# Shaping an antibody Fv against an S4 RNA-binding domain

The target is the S4 RNA-binding domain of tyrosine-tRNA ligase from Leifsonia xyli subsp. xyli. The site is a positively charged surface made of a helix, its flanking loops and a nearby turn between strands.

Target sequence: VAIAQALVDTGLTKSLSEARRAVAQGGVSANNATVQDADAPVGDALLPGGMLVLRRGKKTLAGVFV

Starting Fv: VH: EVKLVESGGGLVKPGGSLKLSCAASGFTYDDDGQSWVRQTPEKRLEWVATIYIDFDELYSLDSVKGRFTFFRDNARNTLYLQMSSLRSEDTAMYFCSRLNDDGELQYWGQGTLVTVSS VL: DVLMTQTPLSLPVGLGDQASISCRSSQSLSFSKVDNFLEWYLQKPGQSPKLLIYKASNRFSGVPDRFSGSGSGTDFTLKISRVEAEDLGVYYCFQSLKKPQTFGGGTKLEIK

Folding the sequences together gives this model.
């Protein structure tokens, strides 16, 4: 599952286009690391234990467990 | 339907301040971004800022950082642009725009004219 | 910053003629090789800009099919197959992928 799709699925963005733009502009982090590639798999960003915390902007978070 | 109306433009001397308003109607909950775009006397369009208020996320031109601030009055459904330390190159027609779900500048107001001249 | 270069700056055409407007960006507007974040806007005299084309080639709702967009990467074209009087105004390309977001310099379409 790509990070862009996870952003849509969690409601942090309303569309894949918005997700890709937000990543391109540096507005998305996964587990506190700025996302560089919206098509990167979610698994590349997981914490130990299979947890992903997505953040858009300064304060909006969504959690994903795999 | 989404409707946007800008106001607050006028003539101001260099170094002065002005507050622009973008009053919105036609939506009740809003995760979408709002943008300011200005048009110079030479008819060039210049993106100034995009604000995603619910995400506390702001992008703006470097040349306006520290001089332009943005805030929303939710009760009035109005976005404000507070301009300070105005310069002659800030002279423009200022449009507000609301992004659609895909992030395009779909909705535009009529614009409000800001003239910075001594 | 991404520089957006439009040509021509002024485009006089006869009614019913085809018009073609070029937009070049200094950096690729492709993301993930799928989406091109290039838009076209028309500003008619005395009006605010209106969205015509999004993602390089998709006509926005209500835009006549005589308008078509094409291109990818750094080279984009807007074509109008049969120019009508209501098409007069200034056409701007816009990239929304990279900050700061940037417009082209505009192409004024006018009837000769």
């Amino acid at each position: 599952v790509a990070i862009a799709q996870a952003l849509v699925d969690t409601g942090l963005t309303k569309s894949l286009s918005e997700a890709r733009r937000a990543v391109a502009q540096g507005g998305v982090s996964a587990n506190n690391a700025t996302v560089q590639d919206a098509d990167a798999p979610v698994g590349d960003a997981l914490l130990p234990g299979g947890m992903l915390v997505l953040r858009r902007g300064k304060k909006t978070l969504a959690g994903v467990f795999v | 339907e989404v409707k946007l109306v800008e106001s607050g433009g006028g003539l101001v001397k260099p170094g002065g301040s002005l507050k622009l308003s973008c009053a919105a109607s036609g939506f009740t909950y809003d995760d979408d971004g709002q943008s300011w775009v200005r048009q110079t006397p030479e008819k060039r369009l210049e993106w100034v800022a995009t604000i995603y208020i619910d995400f506390d996320e702001l992008y703006s031109l470097d040349s306006v950082k520290g001089r332009f601030t943005f805030f929303r009055d939710n009760a009035r459904n109005t976005l404000y642009l507070q301009m300070s330390s105005l310069r002659s190159e800030d002279t423009a027609m200022y449009f507000c725009s609301r992004l659609n779900d895909d992030g395009e500048l779909q909705y535009w107001g009529q614009g409000t004219l800001v003239t910075v001249s001594s | 910053d991404v520089l957006m270069t439009q040509t021509p700056l002024s485009l006089p055409v006869g009614l019913g003629d085809q018009a073609s407007i070029s937009c070049r960006s200094s950096q690729s507007l492709s993301f993930s090789k799928v989406d091109n974040f290039l838009e076209w806007y028309l500003q008619k005299p005395g009006q605010s800009p209106k969205l015509l084309i999004y993602k390089a080639s998709n006509r926005f709702s209500g835009v006549p099919d005589r308008f078509s967009g094409s291109g990818s990467g750094t080279d984009f074209t807007l074509k109008i197959s049969r120019v009508e009087a209501e098409d007069l105004g200034v056409y701007y390309c816009f990239q929304s992928l990279k900050k700061p977001q940037t417009f082209g310099g505009g192409t004024k379409l006018e009837i000769k």

All structures and binding effects here are inferred by computation, not observed. HC and LC mark the binder's heavy and light chains, each numbered sequentially, and residues without a chain label belong to the target. Each design is built on, and compared with, the current lead, initially the starting Fv.

## The edges of the site and the helix face

The first design changes HC Asp56 to Tyr and LC Gln101 to Glu. The aspartate grazes Lys58 and Lys59, and the glutamine grazes Arg21 and Gln25. The pair comes out behind in the prediction. HC Tyr56 stays marginal, and LC Glu101 brushes only Gln25. Losing a negative charge beside the lysines may hurt, but neither mutation is isolated.

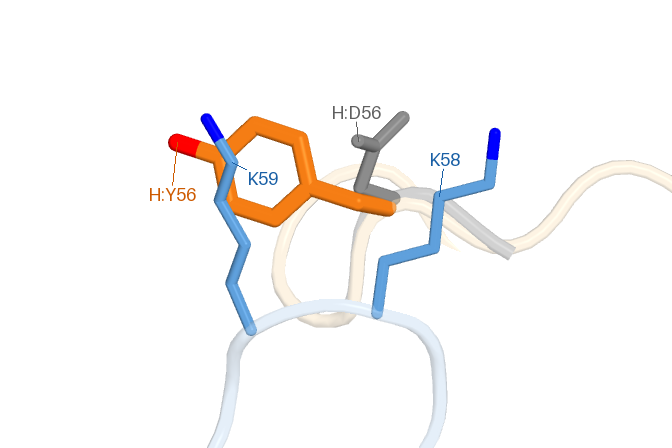
HC Asp56 to Tyr near Lys58 and Lys59, with the old side chain gray, the new one orange and target residues blue. Dashes in these pictures mark polar contacts in a single prediction; the text follows the consensus of the predictions, so the two can differ.

HC Gly103 to Met adds a side chain where CDR-H3 lightly touches Arg21. This is predicted to be damaging. The methionine cannot be placed reliably, perhaps because there is little room for so long a side chain.

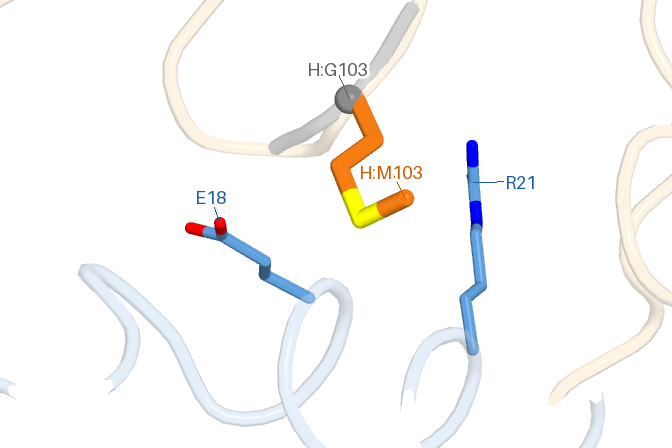
HC Gly103 to Met, with Glu18 and Arg21.

LC Phe31 to Val shrinks a CDR-L1 residue that rests against Arg20, Ala24 and Ala38. The mutation is predicted to be advantageous, and this design becomes the lead. Valine keeps only Arg20, but LC Ser32 now lies against that arginine and hydrogen-bonds to it. HC Tyr52 gains a hydrogen bond to Glu18, while LC Ser96 loses one to Gln25. The smaller residue probably lets the loop settle around Arg20.

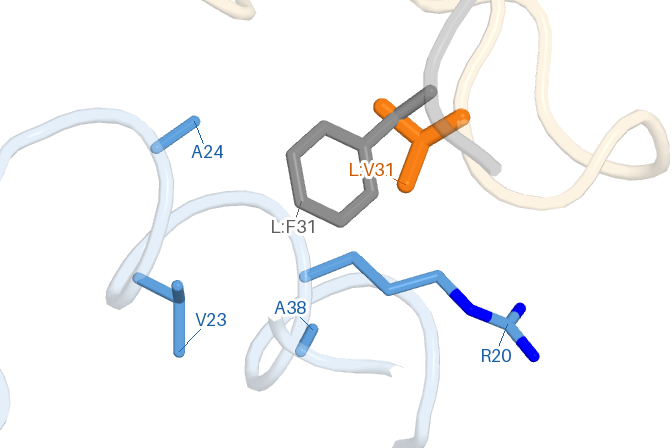
LC Phe31 to Val, with Arg20, Val23, Ala24 and Ala38.

LC Ala56 to Gly alters a CDR-L2 residue with no lasting target contact. The prediction is essentially unchanged, so alanine stays. Glycine is likewise out of contact, although LC Asp35 reaches Ser17 and the bond from HC Tyr52 to Glu18 disappears.

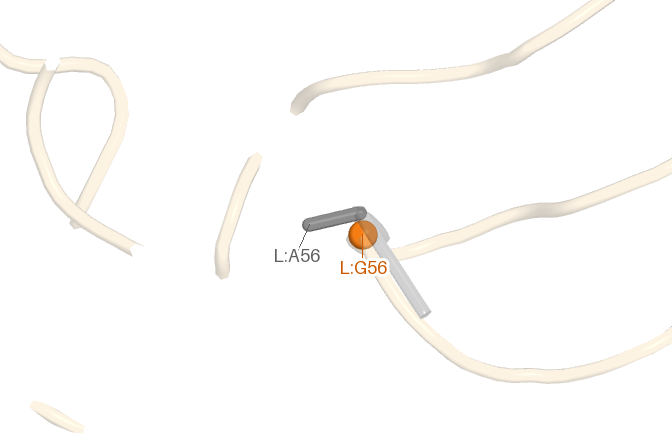
LC Ala56 to Gly, with no target residue close enough to draw.

The next design pairs HC Tyr59 to Ser with LC Phe37 to Pro. The tyrosine leans on Gln25, and the phenylalanine covers Ser17, Arg20 and Arg21. It falls behind in the prediction. The serine loses contact, the proline merely skims Arg21, and LC Ser32 releases Arg20. Removing either ring could explain the result.

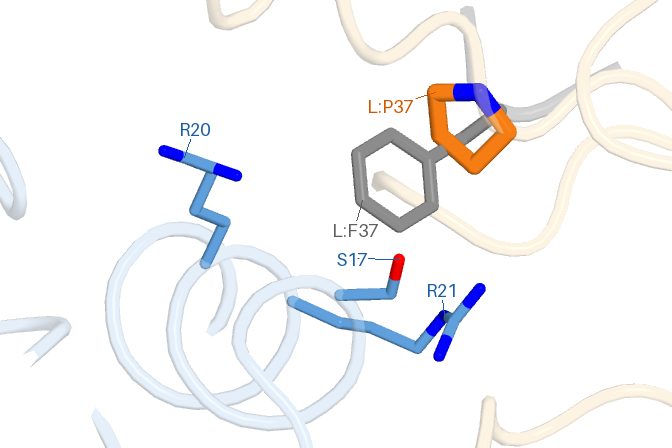
LC Phe37 to Pro, with Ser17, Arg20 and Arg21.

HC Asp102 to Glu comes with LC Lys99 to Ile. The aspartate hydrogen-bonds to Ser15 and, through its backbone, to Arg21, while the lysine hardly reaches Gln25. This design comes out ahead in the prediction, and both mutations are carried forward. The glutamate preserves those bonds, the isoleucine settles against Gln25, and HC Phe55 gains a backbone bond with Lys58. Better packing and less positive charge near a basic target may help, though the credit cannot be divided.

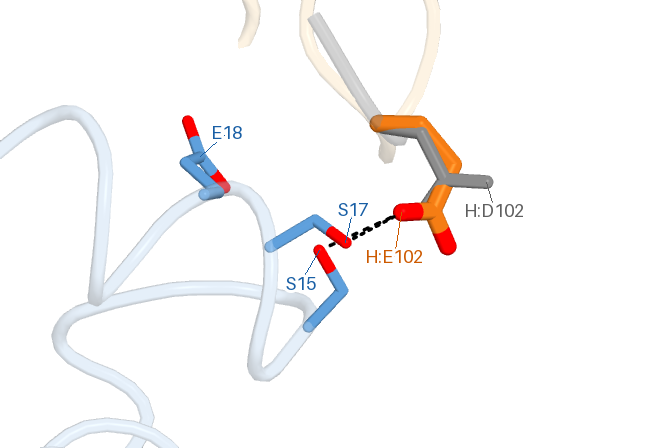
HC Asp102 to Glu, with Ser15, Ser17 and Glu18.

## Aromatic contacts and the area around Arg21

LC Phe37 to Asn replaces the ring over Ser17, Arg20 and Arg21 with a small amide. It is predicted to be severely damaging. Asparagine hydrogen-bonds to Arg21, but the ring's packing vanishes, LC Ser32 leaves Arg20, and LC Asp35 no longer rests on Ser17. A broad, flat side chain suits arginine's long stem and planar tip, and here it apparently supports the neighboring contacts too.

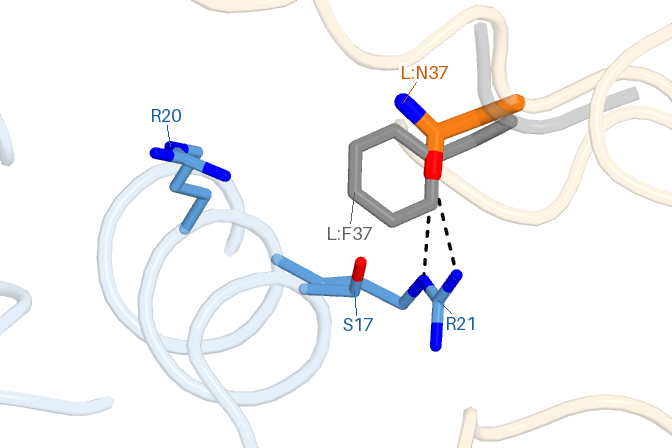
LC Phe37 to Asn, with Ser17, Arg20 and Arg21.

Another design combines HC Phe55 to Pro with LC Phe37 to Leu. HC Phe55 lies against Leu12, Arg56 and Thr60 and has the backbone bond with Lys58, while LC Phe37 spans its helix patch. The prediction puts this design behind. Proline, which lacks a backbone NH, holds no contact, and leucine retains only Arg21. Hydrophobicity alone seems not to reproduce the ring's coverage, although either mutation could cause the decline.

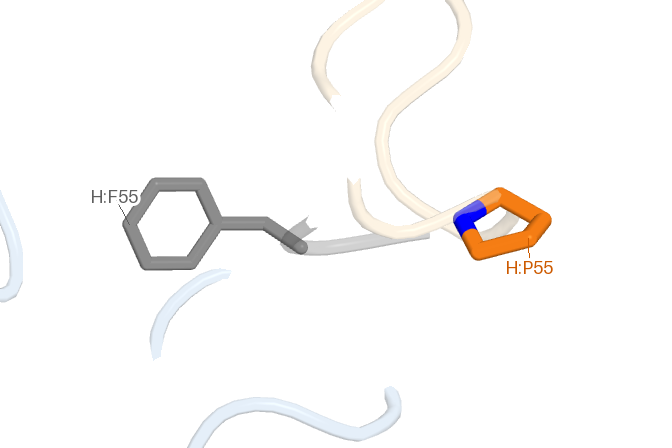
HC Phe55 to Pro, with the old binder laid onto the new pose and no target residue close enough to draw.

HC Gly103 to Pro accompanies LC Ser96 to Thr. The glycine skirts Arg21, and the serine hydrogen-bonds to Arg21 and Gln25. The pair is predicted to be tolerated, without displacing the lead. Proline makes no lasting contact, and HC Asp101 loses its salt bridge to Lys14. Threonine still bonds to both of the serine's partners, plausibly because it keeps the hydroxyl and a similar shape.

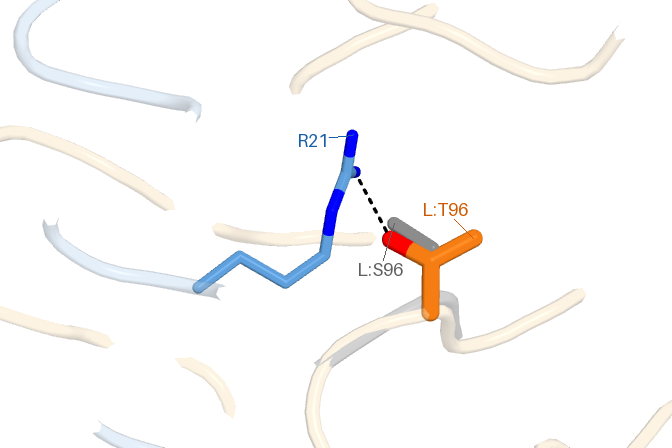
LC Ser96 to Thr, with Arg21.

## The periphery and the Arg20 flank

LC Gln101 to Leu changes a residue in faint contact with Gln25. Its predicted effect is neutral, and it is not kept. Leucine is just as peripheral, which suggests that the amide contributes little.

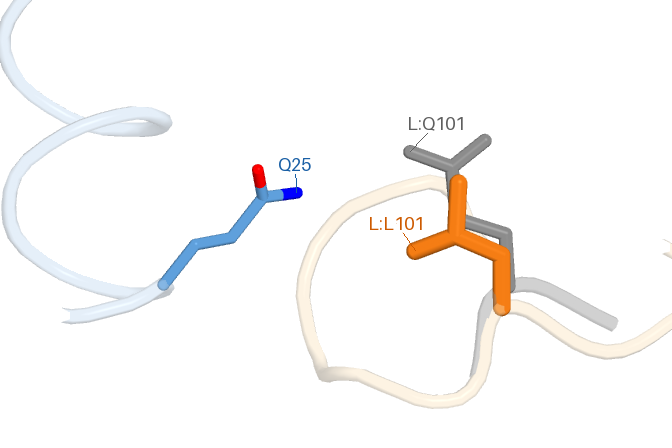
LC Gln101 to Leu, with Gln25.

LC Asn58 to Asp adds negative charge at a CDR-L2 position that does not engage the target. It too is predicted to be tolerated, and the lead stands. The aspartate finds no partner, so the charge is probably too remote to matter.

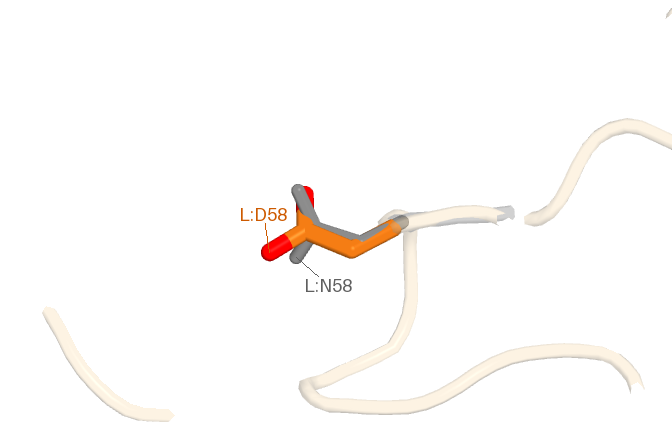
LC Asn58 to Asp, with no target residue close enough to draw.

HC Tyr52 to Ala is tried with LC Ser32 to Asp. The tyrosine brushes Glu18 and Arg56, and the serine hydrogen-bonds to Arg20 and Asp39. The combination is predicted to be damaging. The new aspartate forms a salt bridge with Arg20 but also sits near the target's Asp37 and Asp39. Repulsion may outweigh that bridge. The alanine, which only skims Arg56, may also contribute, since the neighboring HC Phe55 loses its bond with Lys58.

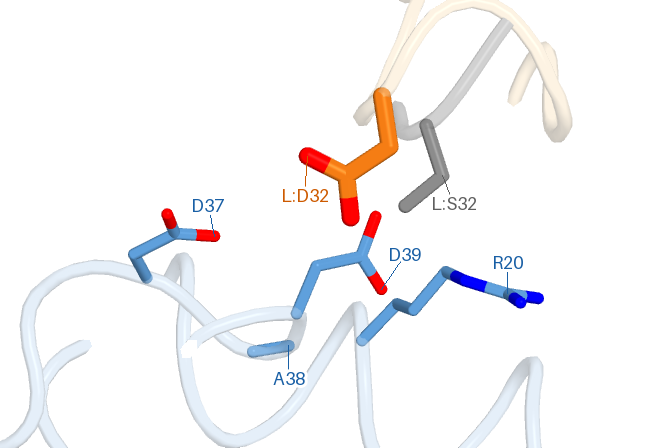
LC Ser32 to Asp, with Arg20, Asp37, Ala38 and Asp39.

## CDR-H3 and the surrounding loops

HC Glu102 to Asn and HC Gly103 to Ala alter adjacent residues. The glutamate bonds to Ser15 and Arg21, and the glycine just reaches Arg21. This design comes out behind in the prediction. Yet asparagine keeps those bonds and adds contact with Ser17, while alanine engages Arg21. The contacts do not readily explain this, though the lost negative charge and HC Arg98 approaching Lys14 may count against it.

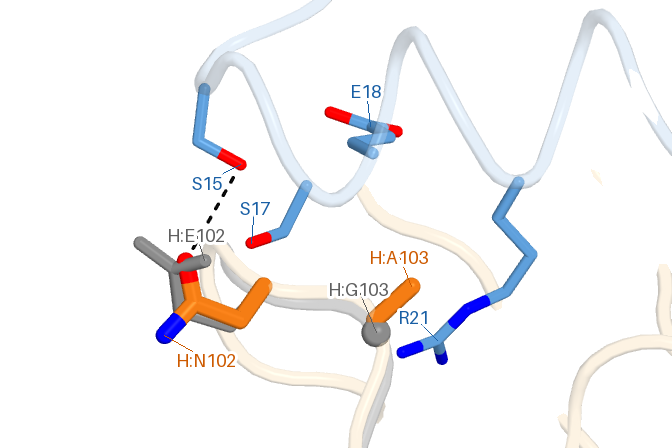
HC Glu102 to Asn and HC Gly103 to Ala, with Ser15, Ser17, Glu18 and Arg21.

HC Asn100 to Asp and HC Glu104 to Gly shift a negative charge along the loop. The asparagine has no stable contact, and the glutamate grazes Arg21. Together they are predicted to be advantageous, giving a new lead. HC Asp100 now brushes Arg21, while HC Gly104 makes no contact. HC Asp101 trades its Lys14 salt bridge for another hydrogen bond to Ser15, plus packing and a backbone bond with Glu18. The loop appears to reseat against the start of the helix, through either mutation or both.

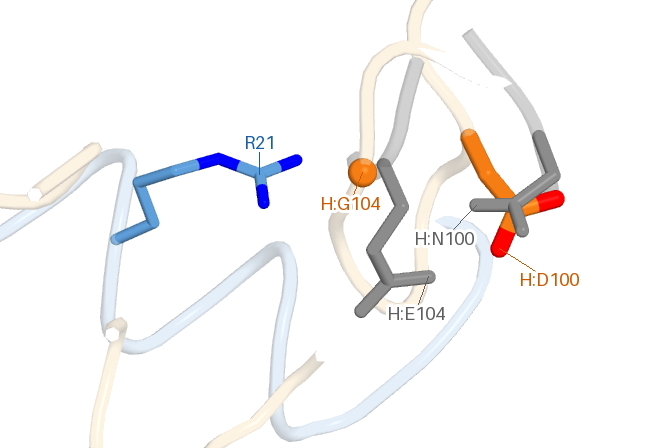
HC Asn100 to Asp and HC Glu104 to Gly, with Arg21.

LC Phe37 to Asn returns in this background, where the ring still covers Ser17, Arg20 and Arg21. It again comes out behind in the prediction, though less sharply. Asparagine touches only Arg21, which LC Leu97 now also meets. The lost coverage remains the likely cause.

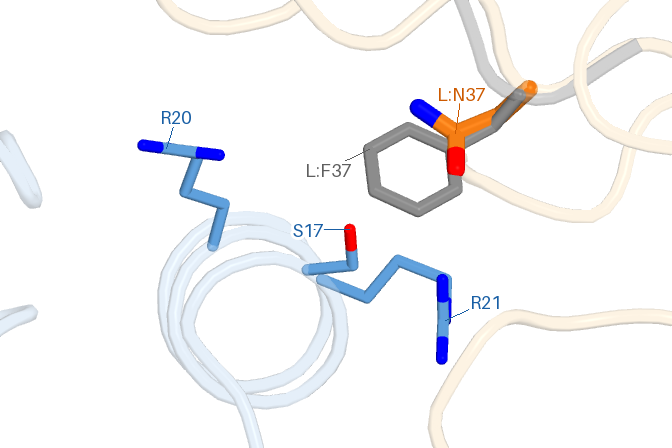
LC Phe37 to Asn in the new lead, with Ser17, Arg20 and Arg21.

HC Asp54 to Glu lengthens a CDR-H2 residue that scarcely touches Thr60. The prediction shows no real difference, and aspartate is retained. Glutamate keeps the same charge and faint contact, which probably explains the tie.

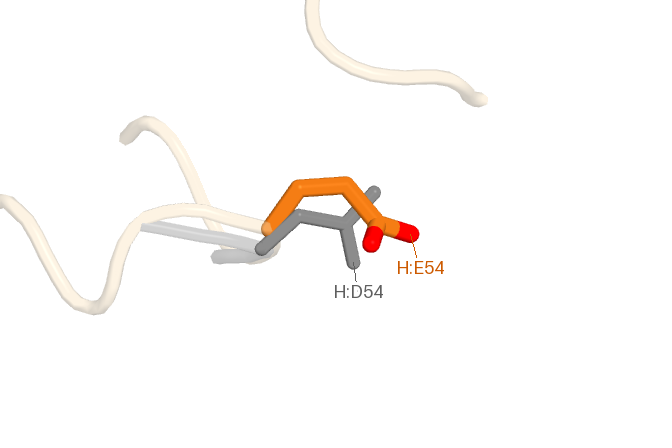
HC Asp54 to Glu, with no target residue close enough to draw.

## The whole interface

The best design carries LC Phe31 to Val, LC Lys99 to Ile, HC Asn100 to Asp, HC Asp102 to Glu and HC Glu104 to Gly. It comes out far ahead of the starting Fv in the prediction, with a confidently modelled interface.

Final Fv: VH: EVKLVESGGGLVKPGGSLKLSCAASGFTYDDDGQSWVRQTPEKRLEWVATIYIDFDELYSLDSVKGRFTFFRDNARNTLYLQMSSLRSEDTAMYFCSRLDDEGGLQYWGQGTLVTVSS VL: DVLMTQTPLSLPVGLGDQASISCRSSQSLSVSKVDNFLEWYLQKPGQSPKLLIYKASNRFSGVPDRFSGSGSGTDFTLKISRVEAEDLGVYYCFQSLKIPQTFGGGTKLEIK

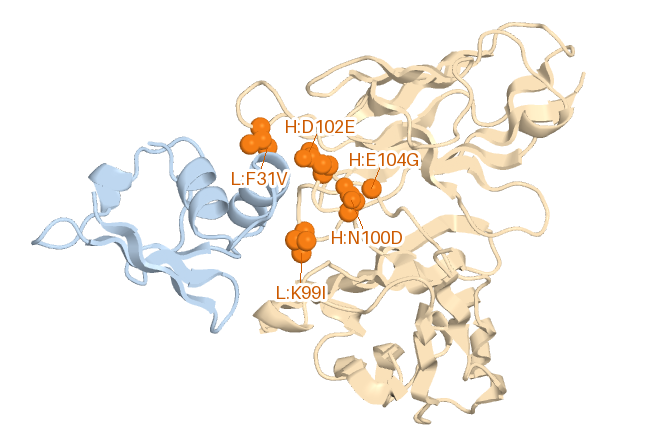
The final complex, with the target pale blue, the binder pale orange and side chains that differ from the start as orange spheres.

The predictions favor an aromatic ring at LC 37 across Ser17, Arg20 and Arg21, the best-supported requirement here. Beside it they favor compact LC Val31 and neutral, hydrogen-bonding LC Ser32 at Arg20. With less direct evidence, they support HC Phe55 against Leu12, Arg56 and Thr60, and HC Tyr59 and LC Ile99 against Gln25.

Acidic residues suit this basic site where they have partners. In the final model, HC Asp31 and HC Asp32 pair with Lys14, HC Glu57 with Arg56, and LC Asp35 with Arg20, while HC Asp101 and HC Glu102 hydrogen-bond to the start of the helix. The predictions argue against removing the LC 37 ring or placing a long side chain at HC 103 and, more tentatively, against putting an acid beside the target's Asp37 and Asp39.